Client: The site I'm interested in has an exposed tryptophan on one of its strands. It belongs to a bacterial HMA domain-containing protein, and my binder is a nanobody.

Target: MDENCHIEPAQKNATVEERQTMDTVVLTVWGMGCPNCAARVRNSLLSLYGVIEAYVDHVFGMAQVVFNPELATVEALLLAVARAGNDGRHEYGAQLLR

Starting nanobody: QVQLVESGGGSVQPGGSLRLSCVVSGYSVSDYNTGWFRQVPGKGLEWVSGIDGSNGNAYYADSVKGRFTISQDNAKNTVYLQMNSLKPEDTAMYYCAARDIRRPPRLENLYWGKGTQVTVSS

Here is the predicted structure of the unmutated complex.
């Protein structure tokens, strides 16, 4: 557990453009030890334009992402997971399940 | 050697029910996290449900909450997915996958079944 900090879940209202084409992927996500880690990863994914929804579960170590593949790439999703740990205290990684 | 074998797929009409089974060998289901995933050809993988083998806590995607139930029978070393009120959009190849609770969730630590087809149509 890292610092007992609470992470507020981000809210996102996807735009009309983001919702025009939707696909879903599942990523494995490692480095998450608690619900706050899942919230950090979820918030980072939602910050990407083209991401509509994200569900992250630290118990299973996975993220399910609904996104517009014309606006966001899988590579961008993987990078967003990694960037959730750019607080200097967390190292997260992800791989596409298929 | 670890093996996961799905069964119970088939064709049903909308509103019907199916129960999928994931029979495992080479480990105890109580030591693993087990999930159900599905995939429609040409689309990405979708997570459906998961169960924590150590305590039986169950988790569901919003699209299936209230319709699907995951459960575990330790004596039979089997994880089930009861699928009720099936819709055409539930049509997919269904896979069970599992990871030792003690190992990080990396691709090399996941074991997969070969899948069982579920088709919901007229």
């Amino acid at each position: 557990m890292d610092e007992n900090c609470h992470i507020e879940p981000a809210q996102k209202n996807a735009t009309v453009e983001e919702r025009q084409t939707m696909d879903t992927v599942v990523l494995t996500v490692w480095g998450m030890g608690c619900p706050n880690c899942a919230a950090r990863v979820r918030n980072s994914l939602l910050s990407l334009y083209g991401v509509i929804e994200a569900y992250v579960d630290h118990v299973f170590g996975m993220a399910q992402v609904v996104f517009n593949p014309e606006l966001a790439t899988v590579e961008a999703l993987l990078l967003a997971v990694a960037r959730a740990g750019n607080d200097g205290r967390h190292e997260y990684g992800a791989q596409l399940l298929r | 050697q670890v093996q996961l074998v799905e069964s119970g797929g088939g064709s049903v009409q909308p509103g019907g029910s199916l129960r999928l089974s994931c029979v495992v060998s080479g480990y105890s289901v109580s030591d693993y996290n087990t999930g159900w995933f599905r995939q429609v050809p040409g689309k990405g993988l979708e997570w459906v449900s998961g169960i924590d083998g150590s305590n039986g806590n169950a988790y569901y995607a919003d699209s299936v909450k209230g319709r699907f139930t995951i459960s575990q029978d330790n004596a039979k070393n089997t994880v089930y997915l009861q699928m009720n009120s099936l819709k055409p959009e539930d049509t997919a190849m269904y896979y069970c996958a599992a990871r030792d609770i003690r190992r990080p969730p990396r691709l090399e630590n996941l074991y997969w079944g070969k899948g069982t087809q579920v088709t919901v149509s007229s």

Consultant: That is the target's Trp30, with each chain numbered sequentially rather than by an antibody scheme. All structures and binding outcomes here are computed predictions, with no assay behind them.

At the start, the nanobody's CDR3 lies against Trp30 and the target's Gln95 and Leu97, and all three CDRs reach the target's Val59–Phe60 loop. Binder framework residues take part too: Phe37, Leu45 and Trp112 meet Leu97, while Trp47 rests on the target's Tyr55 and Met62.

Client: What does N33H/L107I do, in the binder's CDR1 and CDR3?

Consultant: It is predicted to bind far worse than the starting design. Binder Asn33 originally hydrogen-bonds to the target's Val59 backbone and touches Phe60, while binder Leu107 sits against the target's Gln95 and Leu97. The mutant has no reliable placement, and this pair alone cannot tell us which edit is responsible.

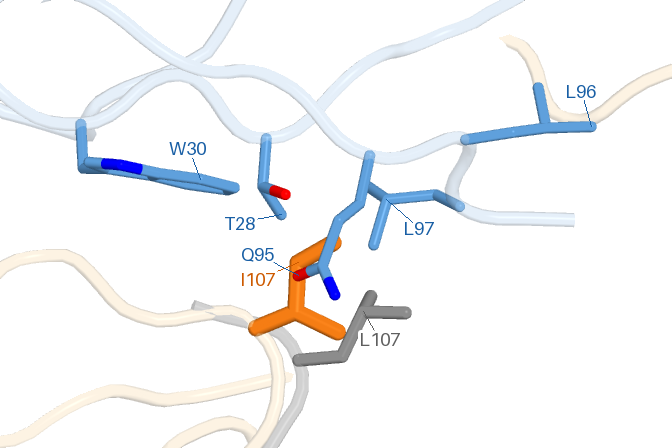
L107I is overlaid on the earlier pose near target Trp30, Gln95 and Leu97, with the old side chain gray, the new one orange and target residues blue. These views use one predicted model apiece and draw its polar contacts as dashes; the text follows the consensus of the predictions, so the two can differ.

Client: And L107V alone?

Consultant: Predicted binding is about the same. Valine keeps leucine's backbone hydrogen bond to the target's Gln95 and its contacts with Gln95 and Leu97, and binder Leu110 now reaches Leu97 too. A shorter branched side chain apparently suffices, but the starting sequence remains the working design.

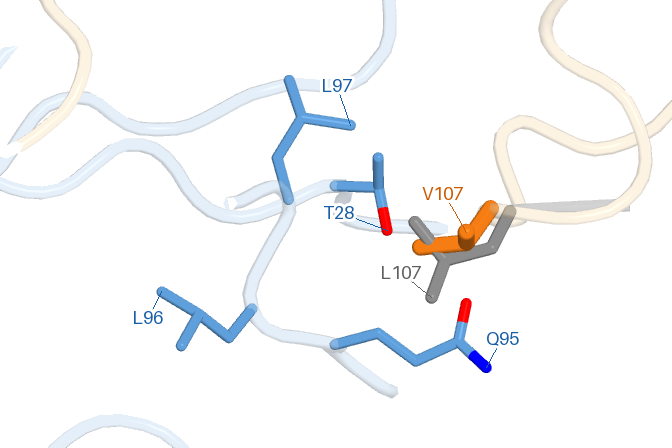
L107V is shown beside target Gln95 and Leu97.

Client: What about P105V, also in CDR3?

Consultant: That is a large predicted loss. Binder Pro105 nestles against the target's Trp30 and Gly61, whereas the valine mutant finds no convincing pose. Proline's ring restrains the backbone and often sits well against aromatic rings, so valine may give up both loop shape and fit.

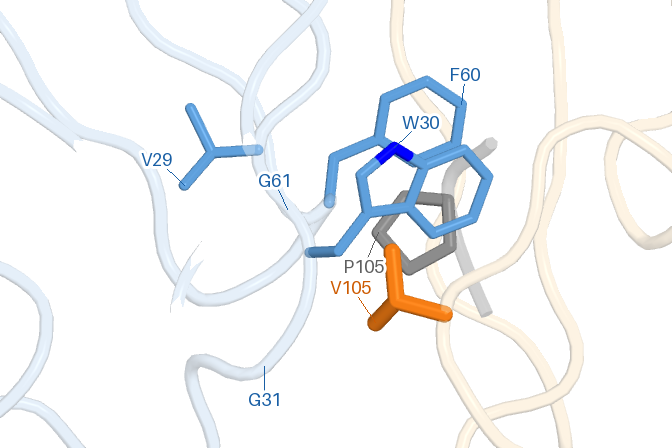
P105V is shown near target Trp30 and Gly61.

Client: How does R99E fare, near the beginning of CDR3?

Consultant: It comes out far behind in the prediction. Binder Arg99 hydrogen-bonds to the backbone of the target's Val59 and Phe60, and with glutamate the pose becomes uncertain. A negative side chain that cannot donate hydrogen bonds plausibly makes a poor neighbour for backbone carbonyls.

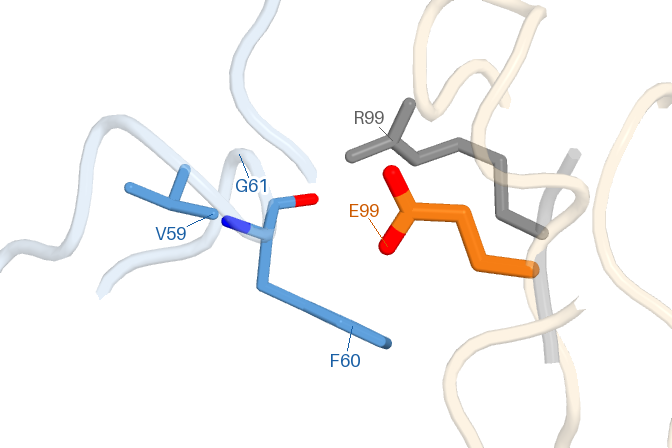
R99E is shown beside target Val59 and Phe60.

Client: What happens with L107M?

Consultant: It is predicted to diminish binding. Methionine retains leucine's backbone bond to the target's Gln95 and still touches Gln95 and Leu97, so the contacts don't explain the drop. Its flexible, unbranched chain may cost more to hold in place.

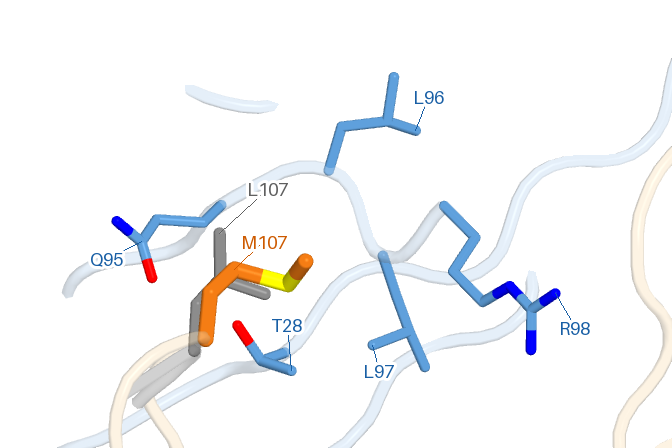
L107M is shown near target Gln95, Leu97 and Arg98.

Client: And Y59I, in the binder's CDR2?

Consultant: This mutant is predicted to bind far better, and it becomes the working design. Binder Tyr59 contacts the target's Phe60; isoleucine keeps that contact and also reaches the target's Asp57. I infer that a compact hydrophobic side chain fits this edge of the loop more closely than a long aromatic one.

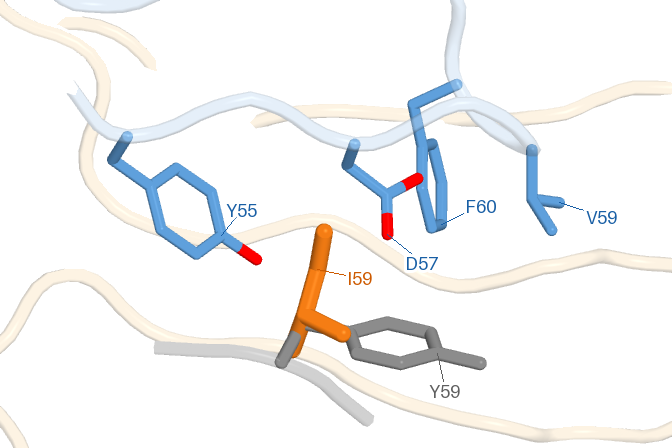
Y59I is shown with target Asp57, Val59 and Phe60.

Client: With Y59I in place, what does N33H do by itself?

Consultant: It brings a large predicted loss. In the working design, binder Asn33 leans on the target's Phe60, but histidine leaves the nanobody without a dependable pose. Its ring may present polar atoms at unsuitable angles. The edit could therefore account for the earlier double mutant's result, although the background differs.

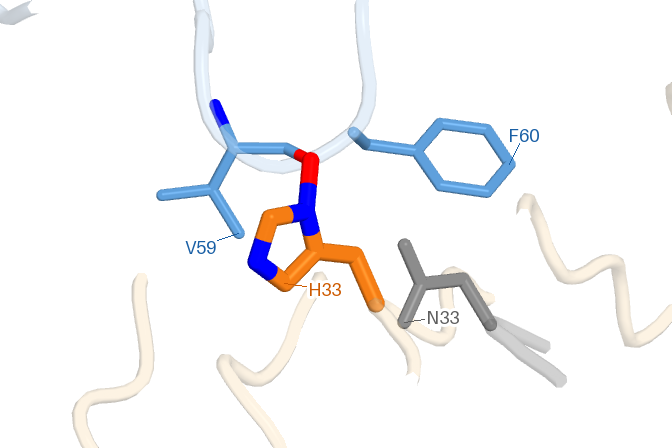
N33H is shown near target Val59 and Phe60.

Client: And L107I by itself?

Consultant: The prediction is essentially level, so the working design stands. Isoleucine preserves the backbone bond and side-chain contact with the target's Gln95, though it loses leucine's contact with Leu97. That particular contact seems dispensable, perhaps because the binder's framework also covers Leu97.

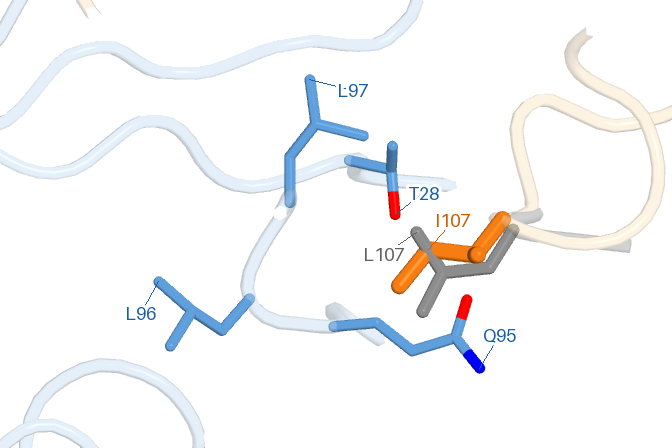
L107I is shown beside target Gln95 and Leu97.

Client: What about the neighbouring CDR3 edits R106Q/L107I together?

Consultant: Again there is no real change in predicted binding, and the pair is not kept. Binder Gln106 lies against the target's Trp30 as arginine does, and Ile107 holds leucine's contacts, this time including Leu97. Position 106 does not appear to need a positive charge.

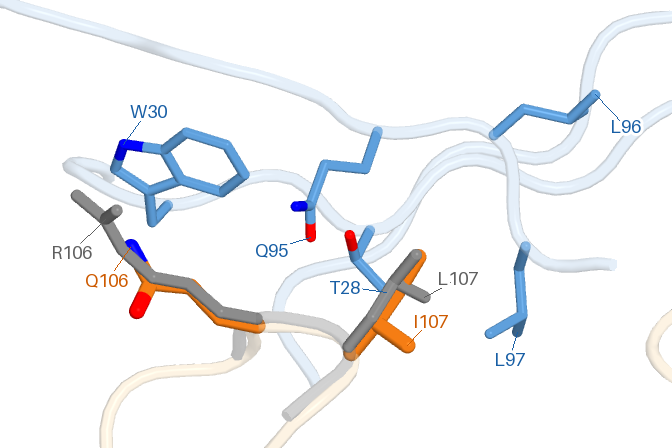
R106Q/L107I is shown with target Trp30, Gln95 and Leu97.

Client: How does I51N turn out, in CDR2?

Consultant: It is predicted to bind worse. Both isoleucine and asparagine only graze the target's Phe60, so the interface offers little explanation. This position usually points into a nanobody's core, and a polar replacement might weaken the support under CDR2.

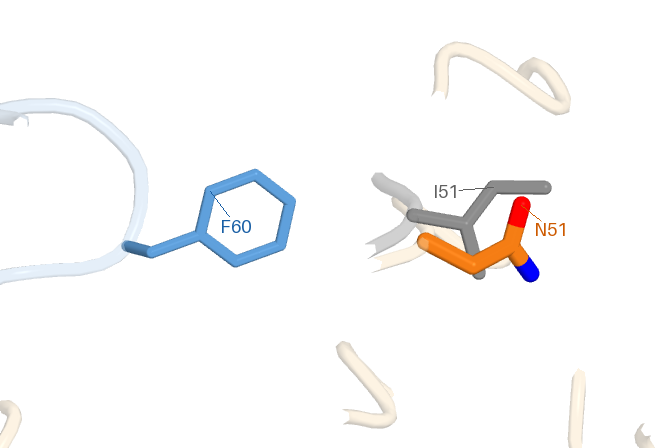
I51N is shown near target Phe60.

Client: What does P105L give?

Consultant: A large loss is predicted. In the working design, binder Pro105 touches the target's Trp30 and Gly61 and makes a backbone hydrogen bond to Thr28. With leucine, no trustworthy pose emerges. Two hydrophobic replacements now fare alike, which suggests that proline's geometry matters more than its greasiness.

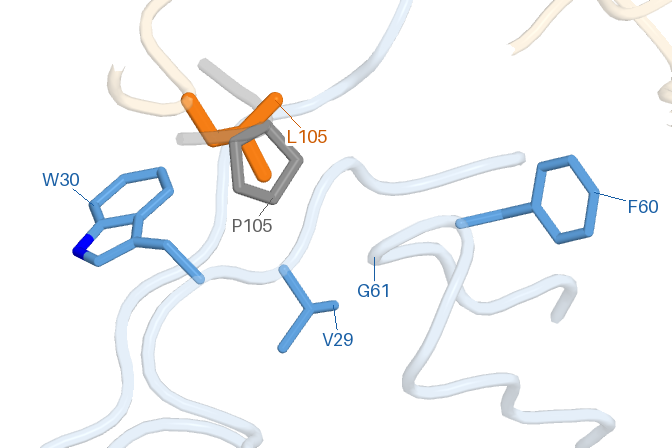
P105L is overlaid on the earlier pose near target Trp30 and Gly61.

Client: And R106L?

Consultant: That mutant falls far behind in the prediction. Binder Arg106 rests on the target's Trp30, and the leucine version cannot be placed with confidence. Since glutamine is tolerated, lost charge is an unlikely cause. Arginine and glutamine both end in flat groups that can lie against an indole ring, which branched leucine may do poorly.

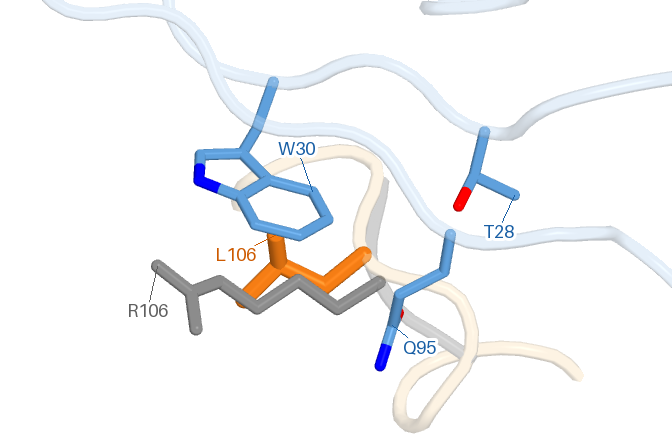
R106L is overlaid on the earlier pose beside target Trp30.

Client: What about L107I/L110V, both in CDR3?

Consultant: The pair is predicted to boost binding and joins Y59I in the working design. Binder Ile107 keeps leucine's contacts with the target's Gln95 and Leu97. Binder Leu110 only skims the target's Thr28 and Leu97, whereas Val110 settles against Leu97.

The binder's framework gains contacts too: Phe37 meets the target's Val26, Lys43 hydrogen-bonds to the target's Met22 backbone, and the Gly44 backbone bonds to the target's Asp23. The smaller valine may let the two surfaces draw closer. L107I alone is neutral, which points toward L110V, but the two could be cooperating.

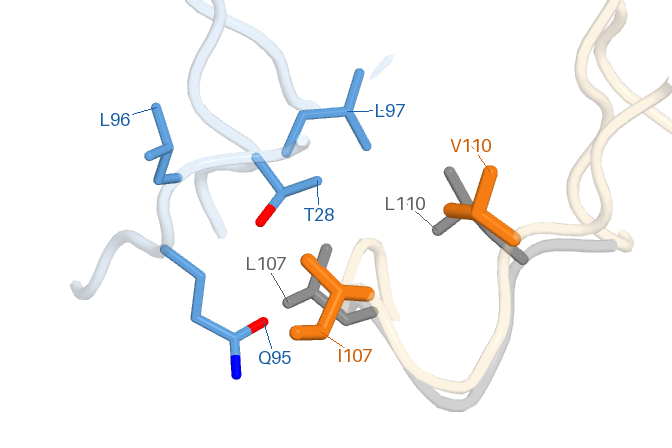
L107I/L110V is shown near target Thr28, Gln95 and Leu97.

Client: How does R99K compare?

Consultant: It comes out about even in the prediction and is not carried forward. Binder Arg99 here hydrogen-bonds to the target's Phe60 backbone, while lysine makes no persistent contact with the target. That bond thus seems optional in this design, and glutamate's earlier loss may owe more to its negative charge.

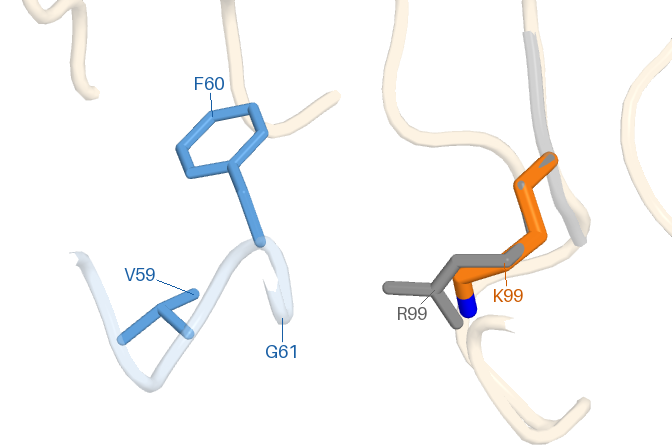
R99K is shown beside target Val59 and Phe60.

Client: And N33Y, in CDR1?

Consultant: That is a predicted gain, and it enters the working design. Binder Asn33 touches only the target's Phe60 at this stage. Tyrosine lies against both Val59 and Phe60 and hydrogen-bonds to the Val59 backbone. Given histidine's result, simply having a ring is not enough; tyrosine probably offers a suitable combination of reach, hydrophobic surface and hydrogen bonding.

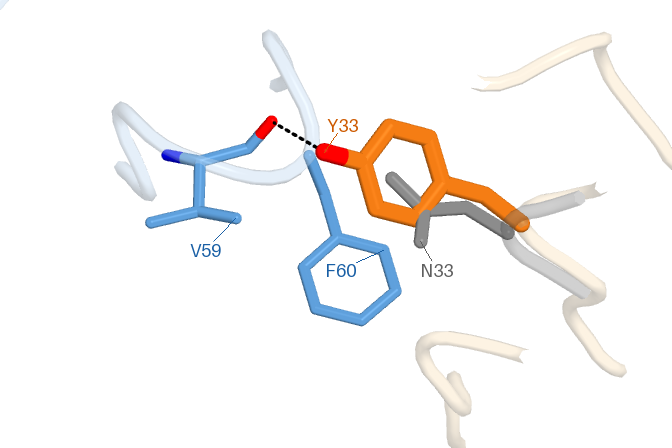
N33Y is shown with target Val59 and Phe60.

Client: What does R106F do?

Consultant: Predicted binding hardly moves, so arginine stays. Phenylalanine takes over the contact with the target's Trp30. This fits the idea that binder position 106 accepts flat groups, whether charged, polar or aromatic.

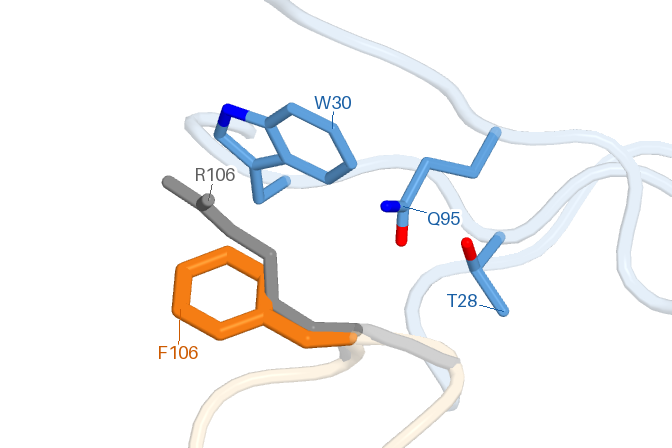
R106F is shown beside target Trp30.

Client: Which design is best overall?

Consultant: The one carrying N33Y/Y59I/L107I/L110V. It is predicted to bind far better than the starting nanobody, and its interface is modelled with confidence.

Its sequence: QVQLVESGGGSVQPGGSLRLSCVVSGYSVSDYYTGWFRQVPGKGLEWVSGIDGSNGNAIYADSVKGRFTISQDNAKNTVYLQMNSLKPEDTAMYYCAARDIRRPPRIENVYWGKGTQVTVSS

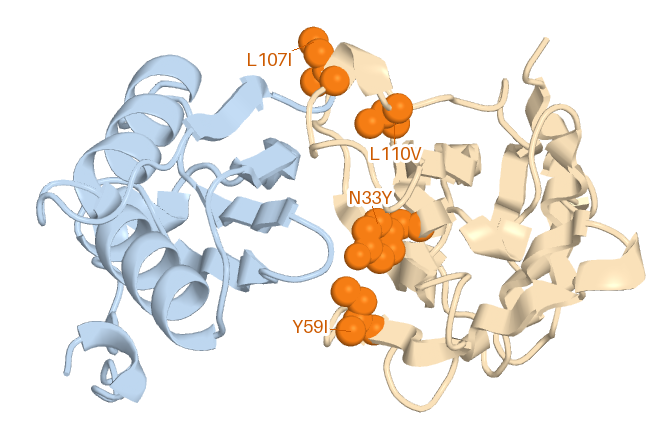
The final complex shows the target in pale blue and the binder in pale orange, with side chains that differ from the start as orange spheres.

Client: So what does this target want from a binder?

Consultant: The predictions favor covering three neighbouring patches. At the target's Val59–Phe60 loop, they favor tyrosine at binder position 33 for packing and a backbone hydrogen bond, compact isoleucine at 59, and arginine or lysine at 99. At the target's Trp30, they favor proline at binder position 105 and a flat-ended side chain at 106: arginine, glutamine or phenylalanine.

Around the target's Gln95 and Leu97, they favor a branched hydrophobic residue at binder position 107, with valine at 110 when paired with Ile107. The binder's framework Phe37, Leu45 and Trp112 also cover Leu97, and Trp47 lies on the target's Tyr55 and Met62, though no mutant tests these.

In the binder, the predictions argue most strongly against histidine at 33, glutamate at 99, valine or leucine at 105, and leucine at 106. Asparagine at 51 and methionine at 107 are also best avoided.